Student: The target is an NAD(+)--protein-arginine ADP-ribosyltransferase from Anabaena, possibly just one domain of it: MTPTETTYTKMLAQLEDLSGIQWRGDTLGEKAINYYAFFFGSINENLREGIANIHVGFVCDFIANLPNFEGITYRGIRVDDLSVIYARYKPGNIITEKAFTSSSELKAVGEKFAGLVPDLSTLHDKRASVMFKIHSKTGKAISNYSGGYGRQKEVLFKPNSSFLVLDLSEHDDHIEIELEQI

The starting binder is a nanobody, numbered sequentially along its chain rather than by an antibody scheme: QVQLVESGGGLVQPGGSLRLSCAASGFTVEYSYMGWFRQDPGKEREFVAALLGFGSSTAYADSVKGRFTISRDNAKNTLYLQMNNPKPEDTAVYYCARLLRFDRSSGYVEIDYWGQGTQVTVSS

Co-folded model of the target and the binder:
Amino acid sequence: MTPTETTYTKMLAQLEDLSGIQWRGDTLGEKAINYYAFFFGSINENLREGIANIHVGFVCDFIANLPNFEGITYRGIRVDDLSVIYARYKPGNIITEKAFTSSSELKAVGEKFAGLVPDLSTLHDKRASVMFKIHSKTGKAISNYSGGYGRQKEVLFKPNSSFLVLDLSEHDDHIEIELEQI
Amino acid sequence: QVQLVESGGGLVQPGGSLRLSCAASGFTVEYSYMGWFRQDPGKEREFVAALLGFGSSTAYADSVKGRFTISRDNAKNTLYLQMNNPKPEDTAVYYCARLLRFDRSSGYVEIDYWGQGTQVTVSS
Repeated sequence: MTPTETTYTKMLAQLEDLSGIQWRGDTLGEKAINYYAFFFGSINENLREGIANIHVGFVCDFIANLPNFEGITYRGIRVDDLSVIYARYKPGNIITEKAFTSSSELKAVGEKFAGLVPDLSTLHDKRASVMFKIHSKTGKAISNYSGGYGRQKEVLFKPNSSFLVLDLSEHDDHIEIELEQI
Repeated sequence: QVQLVESGGGLVQPGGSLRLSCAASGFTVEYSYMGWFRQDPGKEREFVAALLGFGSSTAYADSVKGRFTISRDNAKNTLYLQMNNPKPEDTAVYYCARLLRFDRSSGYVEIDYWGQGTQVTVSS
């Protein structure tokens, strides 16, 4: 076991004690995925700010060994300012995402994250809803490693993945953006 | 055993200030997502503010931005909501919560523990 692996093993044990959450999995990579399933919001916010942490490396190393998922995935977000969306996701643009891109094989999961399904699991706010439809080529299906969240059928793209914007369309209650991984 | 105990509620005049506290036990606030919610009678609970663990990143409902501040004291394992310039529409029961999962970009939140609530009444 490398010094970095020894450090991460000790950190995960400490985080279990401090959080009261047990990281499921037999390997450090599996435990890193389980940690990501709880703390993806914080991890991805830091990555957008140019801050990586030790979890990111272990997640990336683990998913690199998984088979590629080829197919359609869905991602929901909410935004304060639609002008930013129209400028960034103009058809023909190529987008590089600094963070992990979390998505799902299930459209309903994307709709939940976009706030299109009333539910105690999402904030009741006035932000605009955006649905991404992503043509995955090298996304990684991680549902077998997500602990109690496996039914969300997550497909994960590593940091700095690039996407071609194929289309942007407006609907009554959301913006739909079609992306092709490149 | 996880416990969240709110205190500091009461009557406040418009334009005054009030500080709510949430004493946590059974886990460490610094390494958790934490939030404040509020509820009017007969309505659903609504988001007020969240503090993301592992740093000082915060999120606020539009209705309270610039007036309310969420913070924590790691030595006391306590979450705070500083309510400045409260308005009559801020009258509600305020709840502390531990957020098992939180994602600002989607507004996705999953709560595993709630406090008992503390009443805040802003005089009209």

Where do they meet?

Tutor: The binder's CDR1 lies against target L18, and CDR2 against target F39 and E45. CDR3 covers the target's aromatic F38, F40, F113 and Y149 and reaches its R78 and the loop around L123. All structures here, and all verdicts on binding, are computed rather than measured.

Student: In the first round, would D103E make the binder better? D103, in CDR3, rests against target F40.

Tutor: Probably not; it looks far worse. No reliable bound structure emerges, so the new contacts are unknown. Glutamate keeps the charge but adds a carbon, which suggests little spare room here. The starting design remains the running best.

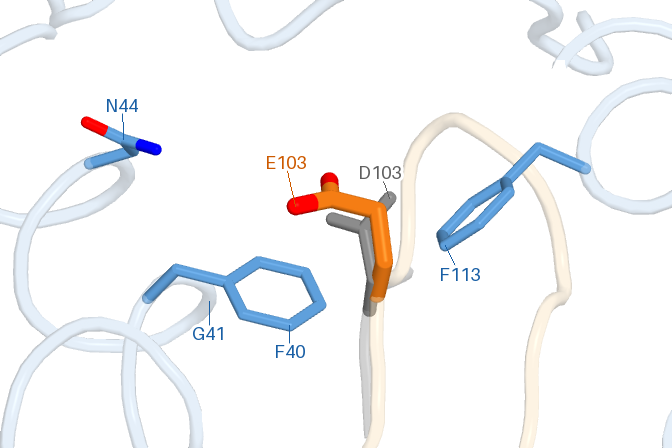
D103E near target F40, G41, N44 and F113, with the old side chain gray, the new one orange and target residues blue. Here and below, any dashes link polar atoms that lie close in one sampled model; the text counts only contacts that most of the models share.

Student: G53, in CDR2, only grazes target S42. Does G53N damage the interface?

Tutor: No, it likely benefits binding. N53 hydrogen-bonds to target S42 and leans on F39. Elsewhere, binder Y31 picks up target L15, while binder R101 loses target F40. A small polar side chain plausibly fills space that glycine leaves empty. This becomes the running best.

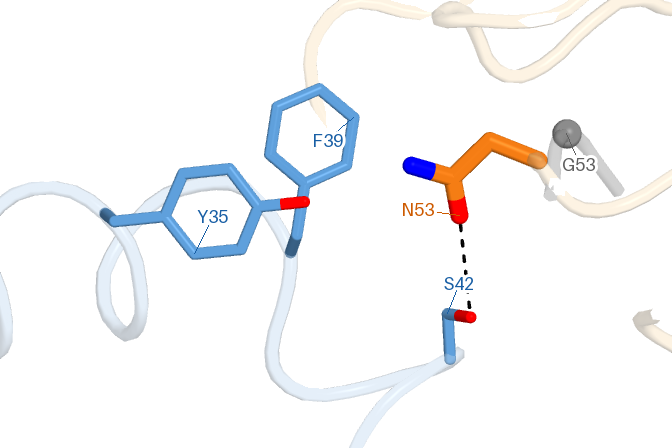
G53N with target Y35, F39 and S42.

Student: Next is Y33I+D103E+E110Q. In CDR1, Y33 touches target F39 and S42 and hydrogen-bonds to the backbone there. In CDR3, D103 meets target F40, and E110 lies against and hydrogen-bonds to target Y149. Does the binder become less sticky?

Tutor: Yes, it is predicted to be far less sticky, with no dependable placement on the target. D103E has that effect alone, so it could explain everything, and the other substitutions can't be judged. None is kept.

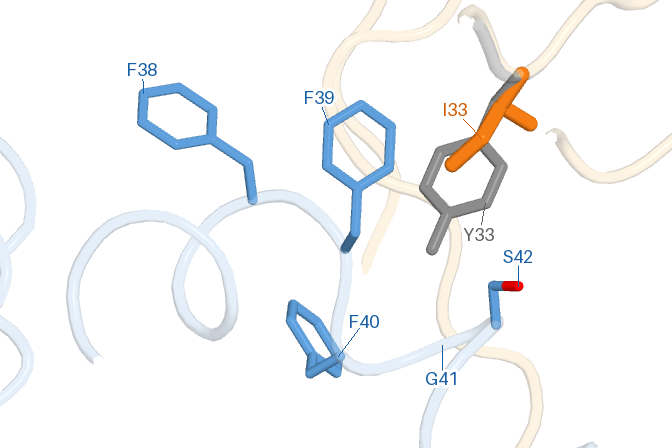
Y33I, overlaid on the earlier design's pose, with target F38, F39, F40, G41 and S42.

Student: S105, in CDR3, makes a backbone-to-backbone hydrogen bond with target R78. Is the S105G variant a poorer binder than the running best?

Tutor: Yes, a poorer one in the model, so serine stays. Glycine keeps that bond, and the contacts don't explain the drop.

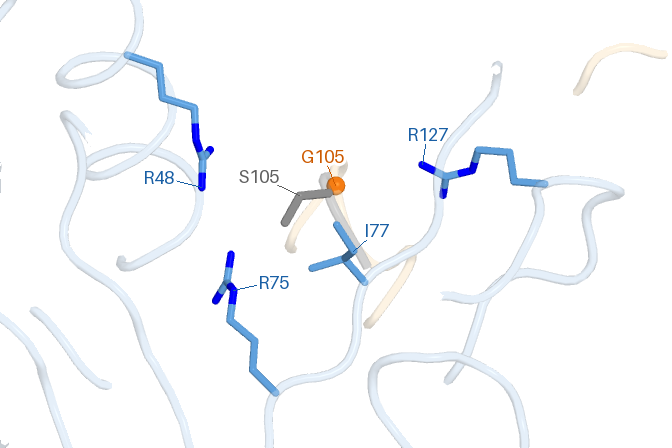
S105G with target R48, R75, I77 and R127.

Student: S56, in CDR2, has no lasting contact with the target. How's binding affected by S56R?

Tutor: Positively, by prediction. R56 forms a salt bridge with target E49 and a hydrogen bond with N46. Binder N53 trades target F39 for hydrogen bonds to E45 and N46, while binder Y33 loses some contact with target F39 and S42. A long, positive side chain suits this acidic patch, though the rearranged neighbours may matter as much. This is the new running best.

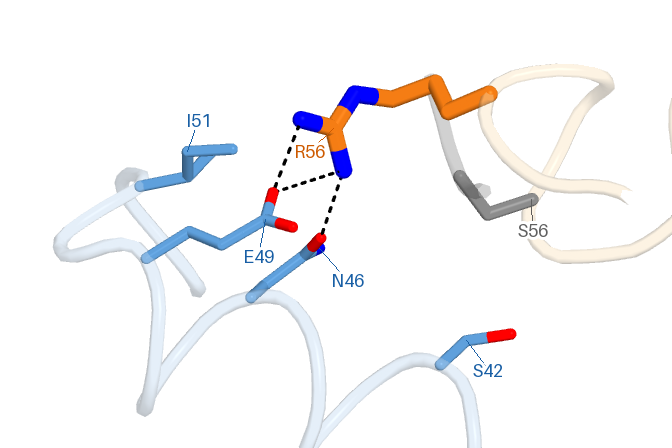
S56R with target S42, N46, E49 and I51.

Student: Next door, S57 hydrogen-bonds to target E45. True or false: S57A would boost affinity.

Tutor: False; predicted affinity goes down. Alanine only brushes E45, and binder N53 loses its bond to E45 too. The serine hydroxyl probably helps hold a small polar network around that carboxylate, and a methyl group can't donate a hydrogen bond. S57 stays.

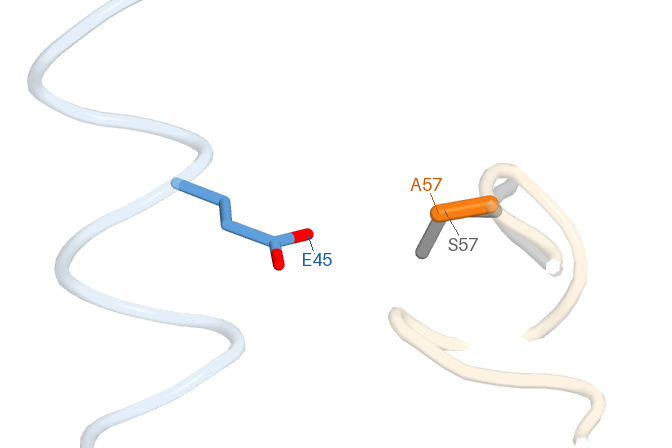
S57A with target E45.

Student: Would F27L+T28F+Y33H, all in CDR1, make the binder better? F27 skims target L18 and S19. T28 sits against L18, and their backbones hydrogen-bond. Y33 rests on target F39 and hydrogen-bonds to S42.

Tutor: Probably, yes, and all are carried forward. L27 still only skims L18, and F28 keeps threonine's contacts. H33 stays on F39 without bonding to S42, and binder F54 now settles against F39 as well. A smaller ring at 33 may let these aromatics fit together better, but no substitution can be credited individually.

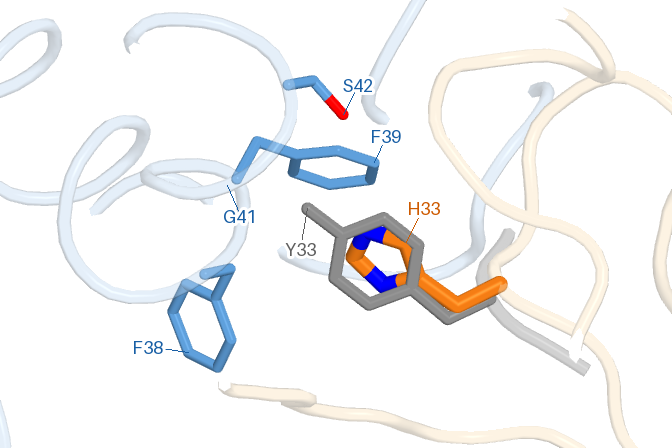
Y33H with target F38, F39, G41 and S42.

Student: Does Y31F+S106G+Y108R damage the interface? Y31, in CDR1, touches target L18. In CDR3, S106 touches target F113, and Y108 lies on target K112 and F113.

Tutor: Yes, binding likely suffers badly, and the model finds no convincing complex. Arginine at 108 would replace an aromatic ring with a positive charge beside a lysine, and glycine could loosen the loop. Those are only suspects, since the changes come together. The running best stands.

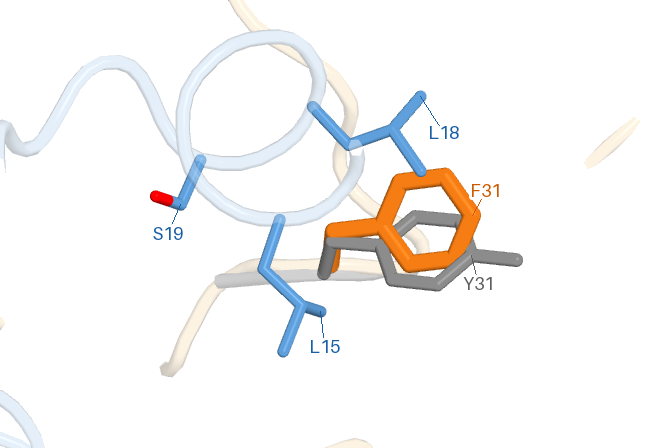
Y31F, overlaid on the earlier design's pose, with target L15, L18 and S19.

Student: F102, in CDR3, leans on target L123. With F102V, does the binder become less sticky?

Tutor: No, it is expected to be about equally sticky. Valine makes only glancing contact with target L123 and F40, while binder N53 and F54 adjust around target S42. The ring seems dispensable, perhaps because binder F47 and V109 also cover L123. With no gain, F102 stays.

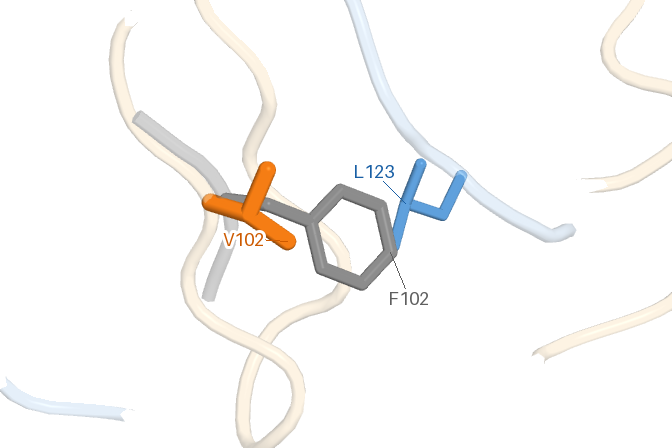
F102V with target L123.

Student: F28 sits against target L18 and bonds to it backbone to backbone. Is the F28A variant a poorer binder than the running best?

Tutor: No, the prediction is an equivalent binder, and F28 is retained. Alanine keeps the same contacts, as threonine does, so the backbone probably matters most here. That makes the F28 ring an unlikely source of the earlier CDR1 gain.

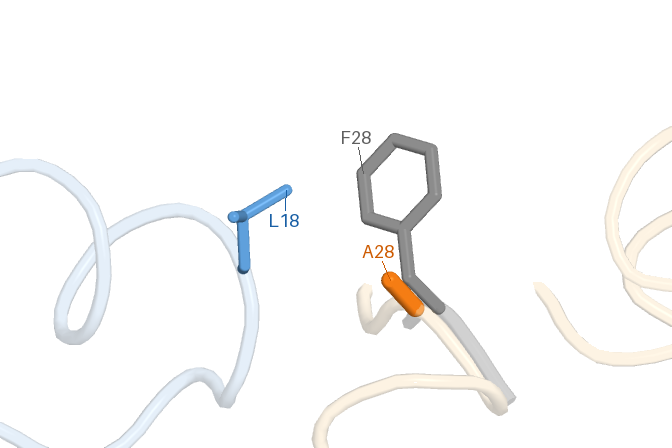
F28A with target L18.

Student: F54, in CDR2, lies against target F39. How's binding affected by F54G?

Tutor: Negatively, in the model. Glycine has no stable contact, and binder N53 shifts toward target F39, giving up E45. Losing the ring likely removes hydrophobic packing and unsettles the neighbouring polar contacts. F54 stays.

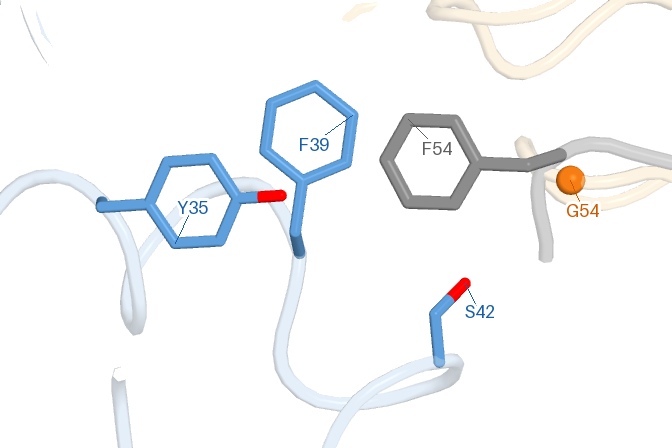
F54G with target Y35, F39 and S42.

Student: S105 now touches target I77 as well as bonding to the backbone of R78. True or false: S105G would boost the affinity of the current running best.

Tutor: False; computed affinity stays about level, and the substitution isn't adopted. Glycine loses I77 but keeps the R78 bond. The same change looks harmful in the earlier design, so its cost may depend on the surrounding sequence; the contacts don't say why.

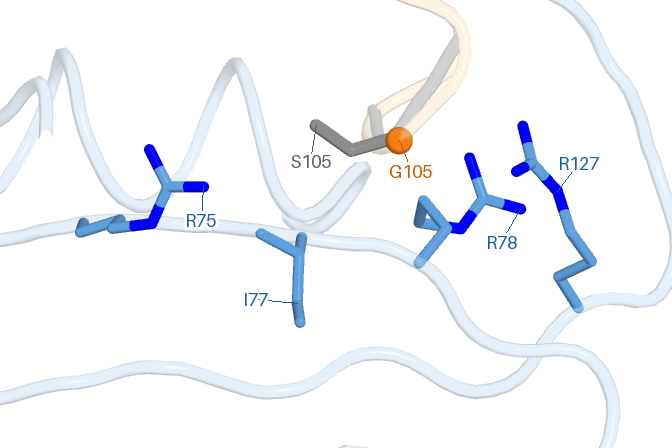
S105G with target R75, I77, R78 and R127.

Student: Back to F54 and its contact with target F39. Would F54H make the binder better?

Tutor: Probably not; it looks worse, so phenylalanine stays. Histidine holds no steady contact, and binder N53 again leaves target E45 for F39. Together with the glycine result, this suggests that the position needs a large nonpolar side chain, and a smaller, polar ring falls short.

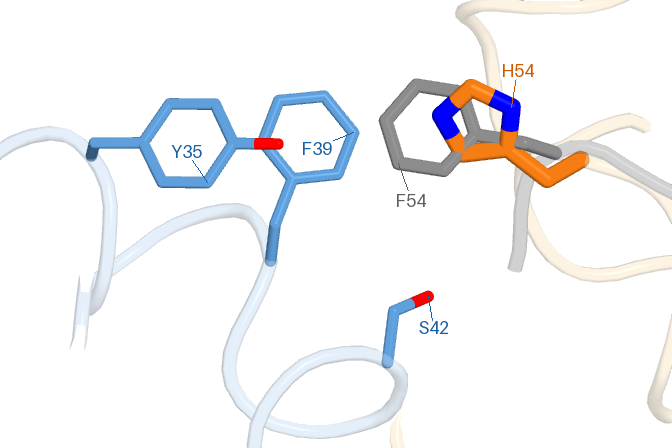
F54H with target Y35, F39 and S42.

Student: Does R56F+R98W+V109H damage the interface? R56, in CDR2, now only grazes target N46. In CDR3, R98 hydrogen-bonds to the backbone of target S19, while V109 touches target L123 and pairs its backbone with that of S121.

Tutor: Yes, binding likely suffers severely, with no trustworthy bound structure, and the running best is unchanged. Tryptophan might not reproduce arginine's bond, and histidine might sit poorly against leucine, but the blame can't be assigned.

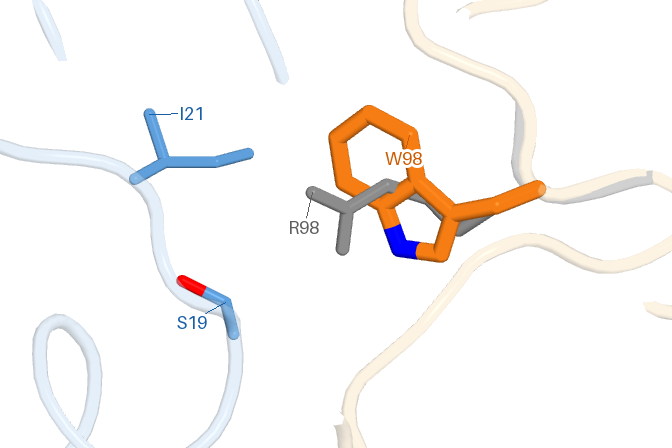
R98W, overlaid on the earlier design's pose, with target S19 and I21.

Student: With R56S, which replaces that arginine at the edge of target N46, does the binder become less sticky?

Tutor: No, it is modelled as about equally sticky, and R56 is kept. Serine also just grazes N46, while binder N53 moves from target E45 toward F39. Arginine's salt bridge with target E49 is already absent from the running best, which may be why its earlier advantage no longer shows. N53's bond to E45 seems expendable too.

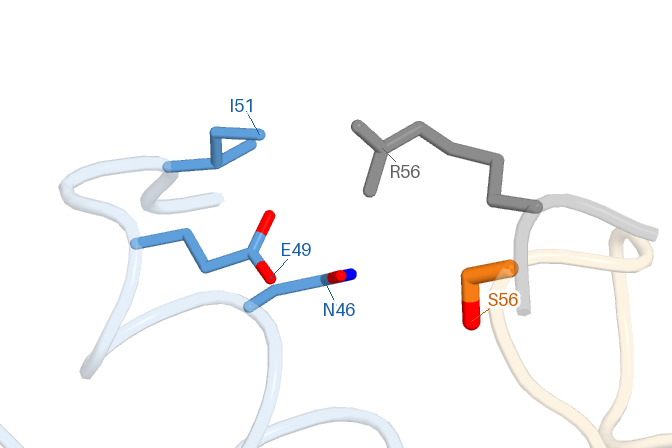
R56S with target N46, E49 and I51.

Student: Which design comes out best overall?

Tutor: The one carrying F27L+T28F+Y33H+G53N+S56R. It is predicted to bind far better than the start, with a confidently modelled interface: QVQLVESGGGLVQPGGSLRLSCAASGLFVEYSHMGWFRQDPGKEREFVAALLNFGRSTAYADSVKGRFTISRDNAKNTLYLQMNNPKPEDTAVYYCARLLRFDRSSGYVEIDYWGQGTQVTVSS

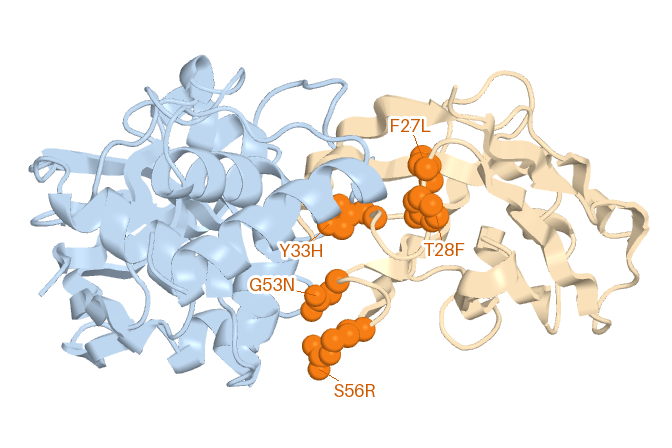
The final complex, with the target pale blue, the binder pale orange and the side chains that differ from the start as orange spheres.

Student: So what does this target want from a binder?

Tutor: In CDR2, the predictions favor asparagine over glycine at 53, near target S42 and N46, phenylalanine at 54 against target F39, and serine's hydroxyl at 57 for target E45. Arginine at 56 helps in one setting only. In CDR1, they favor L27, F28 and H33 as a group, although 28 tolerates alanine.

CDR3 supplies much of the modelled interface. Its L100, R101, D103, Y108 and E110 meet the target's aromatics, and its R98 bonds to target S19. Its backbone at 105, 107 and 109 pairs with target R78, L123 and S121. Few of these are changed singly, so keeping them is the cautious choice, though 102 accepts valine.

The predictions argue against glycine or histidine at 54, alanine at 57, the combinations Y31F+S106G+Y108R and R56F+R98W+V109H, and lengthening D103 to glutamate. Glycine at 105 is neutral at best.